# Mutating an antibody against YajC

The binder, an antibody Fv, covers a patch of short strands and connecting loops on preprotein translocase subunit YajC from an uncultured Duncaniella species. The surface mixes hydrophobic side chains, a few charges and exposed backbone.

Target sequence: LIAIFYLFMIRPQQKKQNQIKKFREGIKVGDRVVTAGGIYGKVRSIEDTTFSLEISKDVRITIDKGSVYPSAQQASEDAAQGEKK

Starting antibody: VH: EVQLQESGPSLVKPSQTLSLTCSVTGDSKKINLWSWIRKFPGNKLEYMGYILSSGNTVYHPSLKSRISITRDTSKNQYYLQLNSVTTEDTATYYCASDIESVWGAGTTVTVSS VL: DIVLTQSPATLSVTPGDSVSLSCRASQSVEDALHWYQQKSHESPRLLIKYASKLESGIPSRFSGSGSGTDFTLSINSVETEDFGMYFCQQQYSPLFTFGGGTKLEIK

The predicted pose of the binder on its target:
């Protein structure tokens, strides 16, 4: 029963997290990304722990690298999980 | 040239919903961020929130349970809804765009019995 | 929330004086700090964006400096049209915030 939970519940989650990590490591200036809050932006600069995103003309915000996702669906799923914690 | 104009009631009773409209004229095609900001009687500004062209919104945490910002792209209008108002919501309300380089004229709303 | 503290709350000056207005952030906002002016019965007007970049159409007597947590708006030789409220605003985080404002008034 516990082994079945691991194979069907935990292991697929670990693969998703690894895919997101690789996505974040490959981000370059000019890439379009989405934040945990659903904000789409274009990467303006990359720092040690943050991205600077252009979200409108002359409007940029700074976002933690851990808050950037490849899709709005993945960002929404992770945000819901975080709120429960 | 882009122009913004707020419209709505000037008087709202406590516990009611405040509804305001921002009407946009001119070429707004390149503007992606639309915001609502209010100024209280003591000359304090509050950034209430914004809506992006994608439809996503960001709201001030103190308003999160009461605020809604929406849009109608076919009418080129942006809306503010603030539920359950109190006298503390008495303010002049502005809509603005981008780094708030274009502002509406503002509309004063009084919340009173 | 990133809190912006402006000082002084009120600054009384005579036209021709040069003044400096302070804005202090509760955490670093890098250069993502903007300055607005609001005169009586008018909408706010953007003066300075990104700490030091003068907005088009704003007189050169206005200037901005600072980065991180400490920012200054300077007005060289205040004119009668400059009296009113001044606000700083940060757009470093997605939750944008304003400072409490400084009132510049005639002495």

All structures and outcomes here are computational predictions, untested by experiment. Numbering runs sequentially along each chain, not by an antibody scheme.

At the start, the heavy chain reaches target G38 to Y40 and I55 to V59, while the light chain lies along target D58 to I63. Each mutant is built on the baseline, the best design so far, and compared with it.

## Heavy N32D/L52F and light Y50H

What do heavy N32D/L52F and light Y50H do together? Heavy N32 hydrogen-bonds through its backbone to target S56, and heavy L52 rests on target I39. Light Y50 lies against target D58 and R60 and hydrogen-bonds to their backbone.

The mutant underperforms in silico. It has no reliable pose, and no single mutation can be blamed.

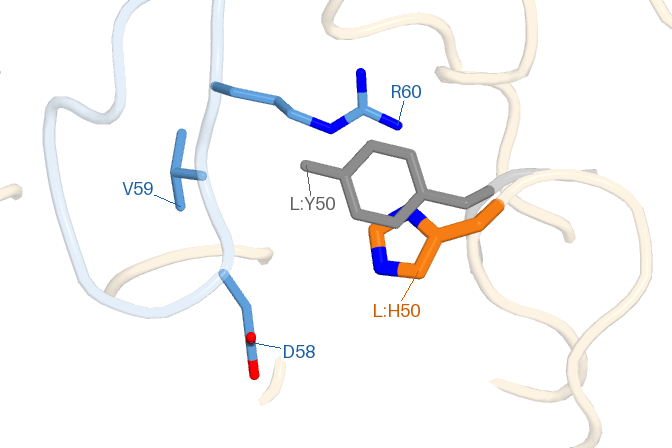
Light Y50H overlaid on the earlier pose near target D58, V59 and R60, with the old side chain gray, the new one orange and the target blue. These views use one predicted model apiece and draw its polar contacts as dashes; the text goes by what most predictions agree on, which may be fewer bonds.

## Heavy N56M/D98H and light Y92R

How does heavy N56M/D98H with light Y92R fare? Heavy N56 hydrogen-bonds to the target G38 backbone, and heavy D98 grazes target K57 and V59. Light Y92 leans on target T62, and their backbones hydrogen-bond.

The calculation disfavors this combination. Its placement is uncertain, so the contacts cannot explain why.

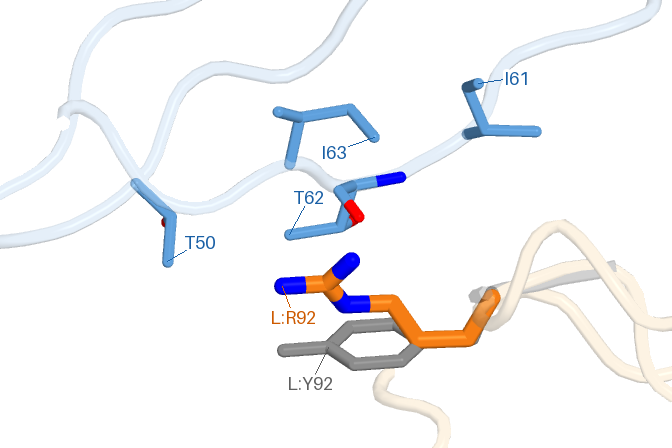
Light Y92R overlaid on the earlier pose near target I61, T62 and I63.

## Heavy L52Y

Does heavy L52Y suit the spot where leucine meets target I39?

Predicted binding is weaker, and no dependable pose emerges. An aromatic ring may be too bulky here, which would also fit the earlier mutant containing heavy L52F.

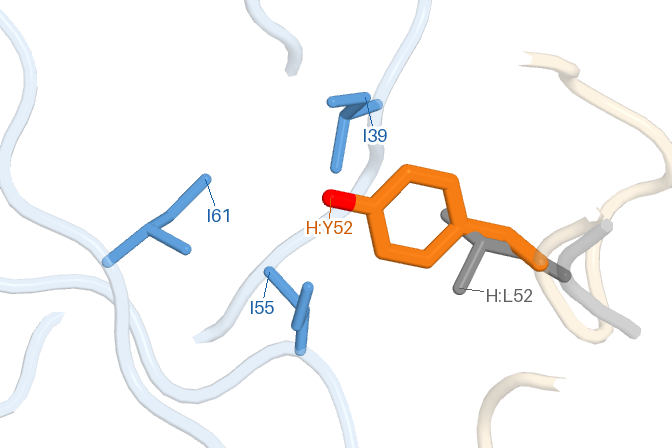
Heavy L52Y overlaid on the earlier pose near target I39, I55 and I61.

## Light A32N

What does light A32N do in CDR-L1, where alanine makes no lasting target contact?

This mutant outperforms the starting design in silico and becomes the baseline. The asparagine hydrogen-bonds to the target R60 backbone, probably supplying a polar partner that alanine's methyl group cannot.

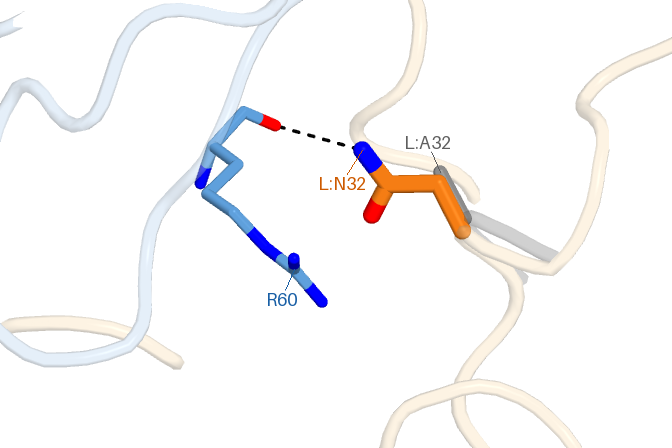
Light A32N beside target R60.

## Heavy S54P

What follows from heavy S54P, at a CDR-H2 serine touching target Y40?

It scores below the baseline and cannot be placed with confidence. Proline restricts the backbone and removes its amide hydrogen, so it may distort the loop.

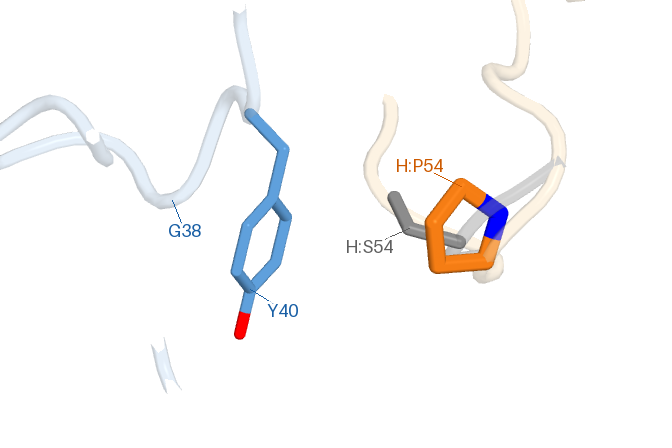
Heavy S54P overlaid on the earlier pose near target G38 and Y40.

## Heavy L33F and light Y92F/F96K

How does the interface respond to heavy L33F with light Y92F/F96K? Heavy L33 contacts target I55, light Y92 target T62, and light F96 target V59 and I61.

Predicted affinity is far lower, with no trustworthy pose. Burying a lysine against hydrophobic residues is a plausible cause, but that mutation is not tested alone.

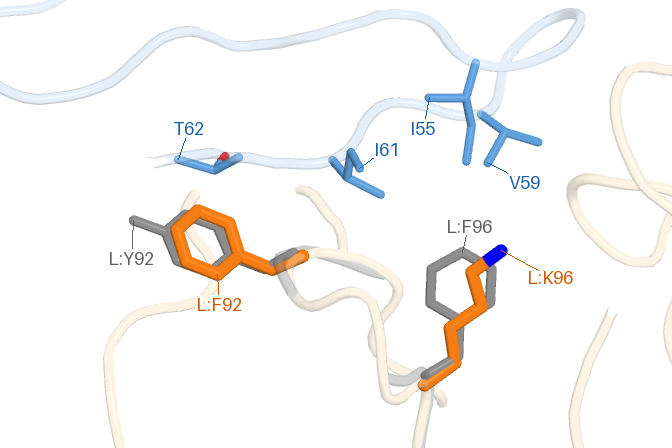
Light Y92F/F96K overlaid on the earlier pose near target I55, V59, I61 and T62.

## Light Y50F

What happens when light Y50F removes the hydroxyl from the tyrosine that lies against target D58 and R60 and hydrogen-bonds to their backbone?

The calculation favors the mutant, making it the baseline. The hydrogen bonds disappear, but the ring keeps both neighbors. Heavy L33 gains contact with target V59, and light K49 nestles against its salt-bridge partner, target D58. Closer packing apparently outweighs the lost bonds.

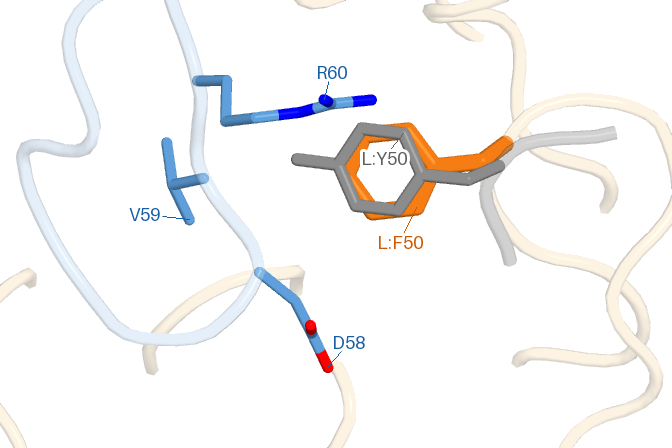
Light Y50F beside target D58, V59 and R60.

## Heavy N56G

What is the effect of heavy N56G, which removes the side chain that hydrogen-bonds to the target G38 backbone?

Predicted binding is about the same, so the baseline stays. Glycine only brushes target G38, while heavy S54 settles against target Y40. The hydrogen bond seems dispensable, or its loss is offset.

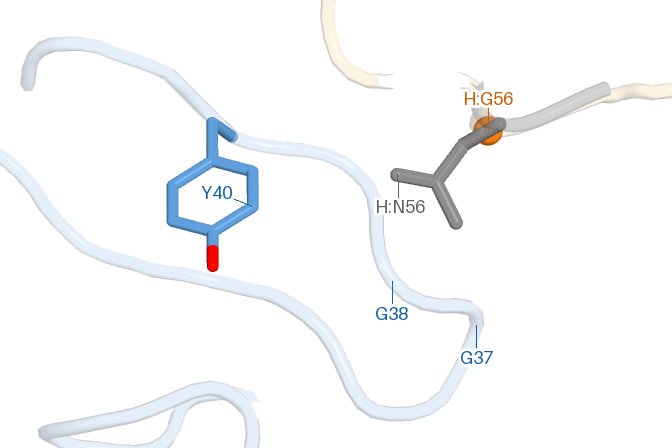
Heavy N56G near target G37, G38 and Y40.

## Heavy N32L

How does heavy N32L compare? In this baseline, the asparagine hydrogen-bonds to the target I55 backbone, and its own backbone bonds to target S56.

The mutant scores below the baseline. Leucine still touches target S56, but both bonds vanish. Heavy L33 loses target V59, heavy V58 loses target I39, and heavy N56 shifts its bond from target G38 to G37. A polar side chain probably helps seat the heavy chain here.

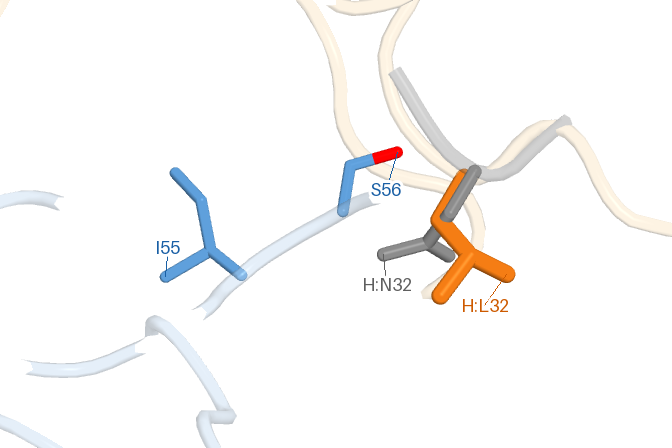
Heavy N32L beside target I55 and S56.

## Light S93I

What does light S93I change, at a CDR-L3 serine that only skims target I61?

The calculation strongly disfavors it and finds no convincing pose. The contacts offer little explanation, though a beta-branched side chain might disturb the loop.

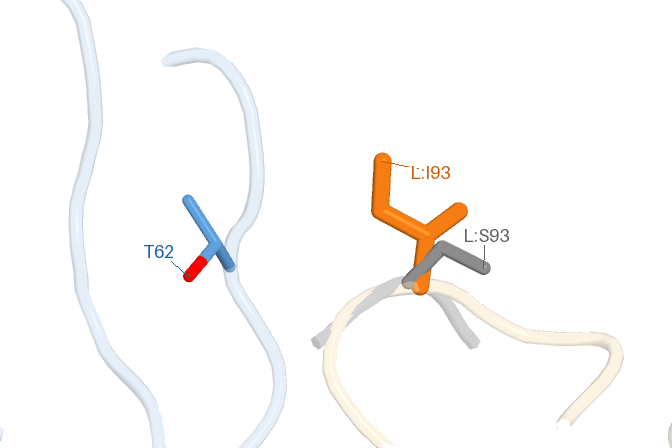
Light S93I overlaid on the earlier pose near target T62.

## Heavy L52V/E100L and light Q91N

What comes of heavy L52V/E100L with light Q91N? Heavy L52 touches target I39, heavy E100 has no steady target partner, and light Q91 lightly brushes target D58 to I61.

Predicted binding is stronger, and all three mutations enter the baseline. Each new residue keeps much the same contacts as the old. Elsewhere, heavy S54 meets target Y40 and heavy N56 moves its bond from target G38 to G37, while heavy V58 loses target I39 and light P94 loses target I63. A small reseating may explain the gain, but no one mutation can be credited.

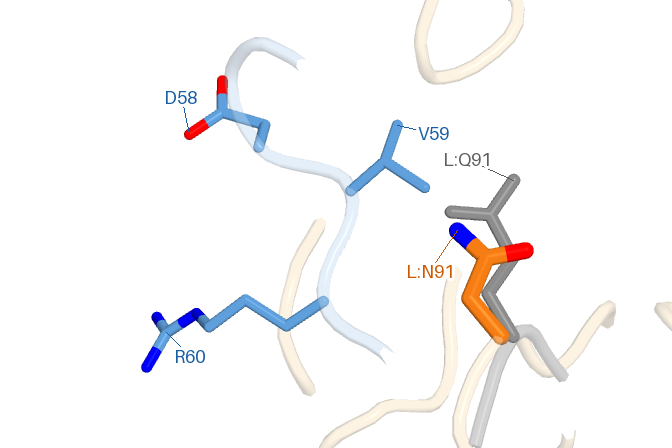
Light Q91N near target D58, V59 and R60.

## Light N91D

How does light N91D fare, putting an acid where asparagine skirts target D58 to I61?

It underperforms badly in silico, and its pose is unresolved. The charge may be partly buried or repelled by target D58.

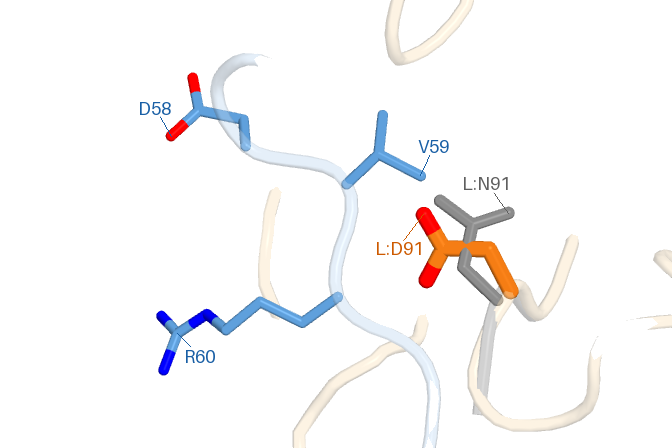
Light N91D overlaid on the earlier pose near target D58, V59 and R60.

## Light Y92D

What does light Y92D do where tyrosine rests on target T62 and pairs with its backbone?

Predicted affinity drops sharply, and no pose is reliable. Aspartate has the same backbone groups, so the lost ring or added charge is the likely cause.

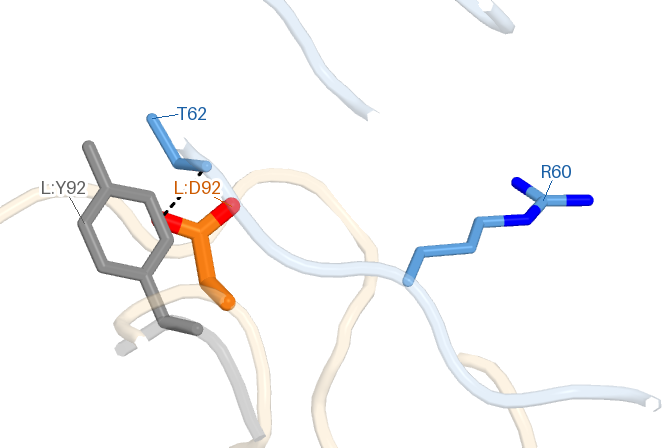
Light Y92D near target R60 and T62.

## Light N91K

And light N91K, a positive charge in place of the asparagine bordering target D58 to I61?

This mutant scores far below the baseline. Lysine makes only the same glancing contacts, and heavy I99 loses target D58. Taken with light N91D, this suggests that the site tolerates a neutral amide but neither charge.

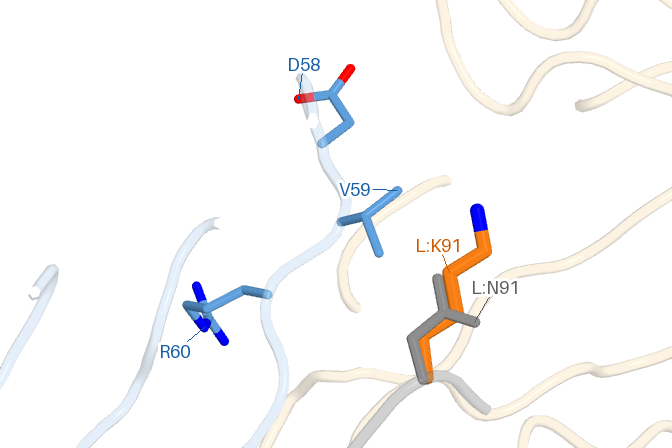
Light N91K near target D58, V59 and R60.

## Light S93N

What about light S93N, at the serine that grazes target I61?

It scores level with the baseline and is not kept. Asparagine grazes the same residue, although light P94 loses contact with it. Compared with isoleucine, a small polar side chain seems easier for this loop to accommodate.

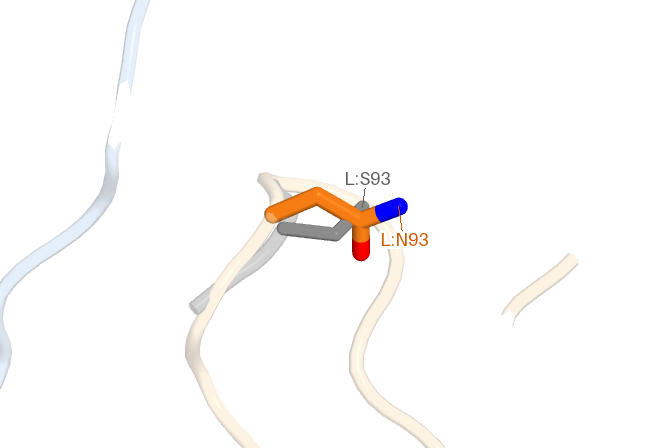
Light S93N, with no target residue close enough to be drawn.

## Heavy S54L

Does heavy S54L alter the serine's contact with target Y40?

Predicted affinity is essentially unchanged, and the baseline stands. Leucine also lies against target Y40. Since extra bulk is tolerated, the earlier proline result probably reflects backbone geometry.

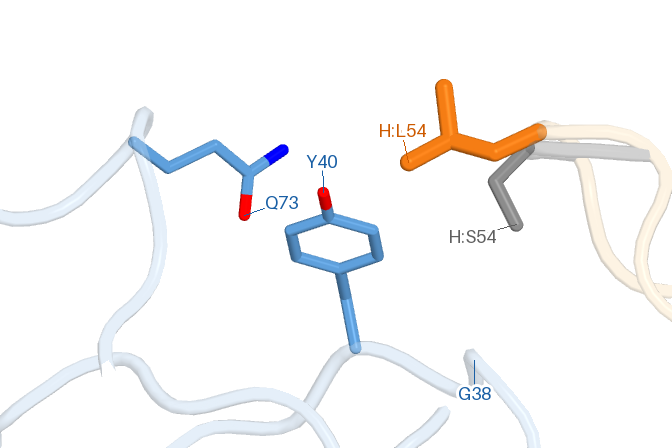
Heavy S54L near target G38, Y40 and Q73.

## Light P94I

What happens with light P94I, where proline sits against target I61?

The calculation has no clear preference, so proline stays. Isoleucine makes the same contact, suggesting that either nonpolar side chain serves.

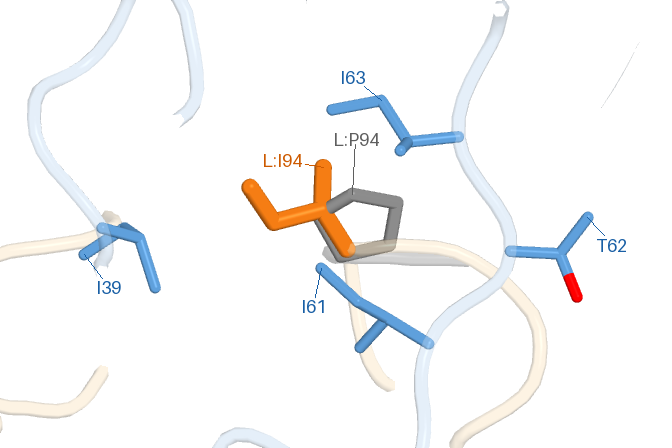
Light P94I near target I39, I61, T62 and I63.

## What this target wants from a binder

The best design carries heavy L52V/E100L and light A32N/Y50F/Q91N. It far outperforms the starting antibody in silico, although its predicted interface is only moderately confident.

Final antibody: VH: EVQLQESGPSLVKPSQTLSLTCSVTGDSKKINLWSWIRKFPGNKLEYMGYIVSSGNTVYHPSLKSRISITRDTSKNQYYLQLNSVTTEDTATYYCASDILSVWGAGTTVTVSS VL: DIVLTQSPATLSVTPGDSVSLSCRASQSVEDNLHWYQQKSHESPRLLIKFASKLESGIPSRFSGSGSGTDFTLSINSVETEDFGMYFCQQNYSPLFTFGGGTKLEIK

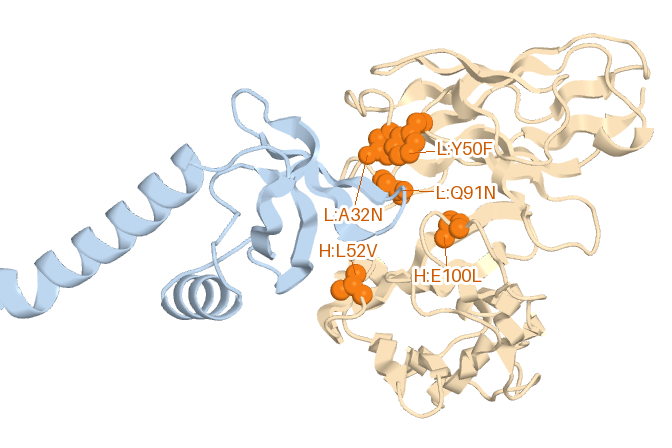
The final complex, with the target pale blue, the binder pale orange and side chains that differ from the start as orange spheres.

The predictions favor nonpolar cover for the target's hydrophobic strands: heavy L33 on target I55 and V59, light F96 on target V59 and I61, light P94 on target I61, and a compact aliphatic residue at heavy 52 on target I39. Aromatic rings suit light 50, against target D58 and R60, and light 92, against target T62.

Polar residues complete the modelled interface. Light N32 bonds to the target R60 backbone, light K49 forms a salt bridge with target D58, and heavy D98 bonds to target S56. Asparagine is preferred over leucine at heavy 32. Heavy 54 and 56 allow some variation.

The calculations argue against either charge at light 91, aspartate at light 92, isoleucine at light 93, tyrosine at heavy 52 and proline at heavy 54.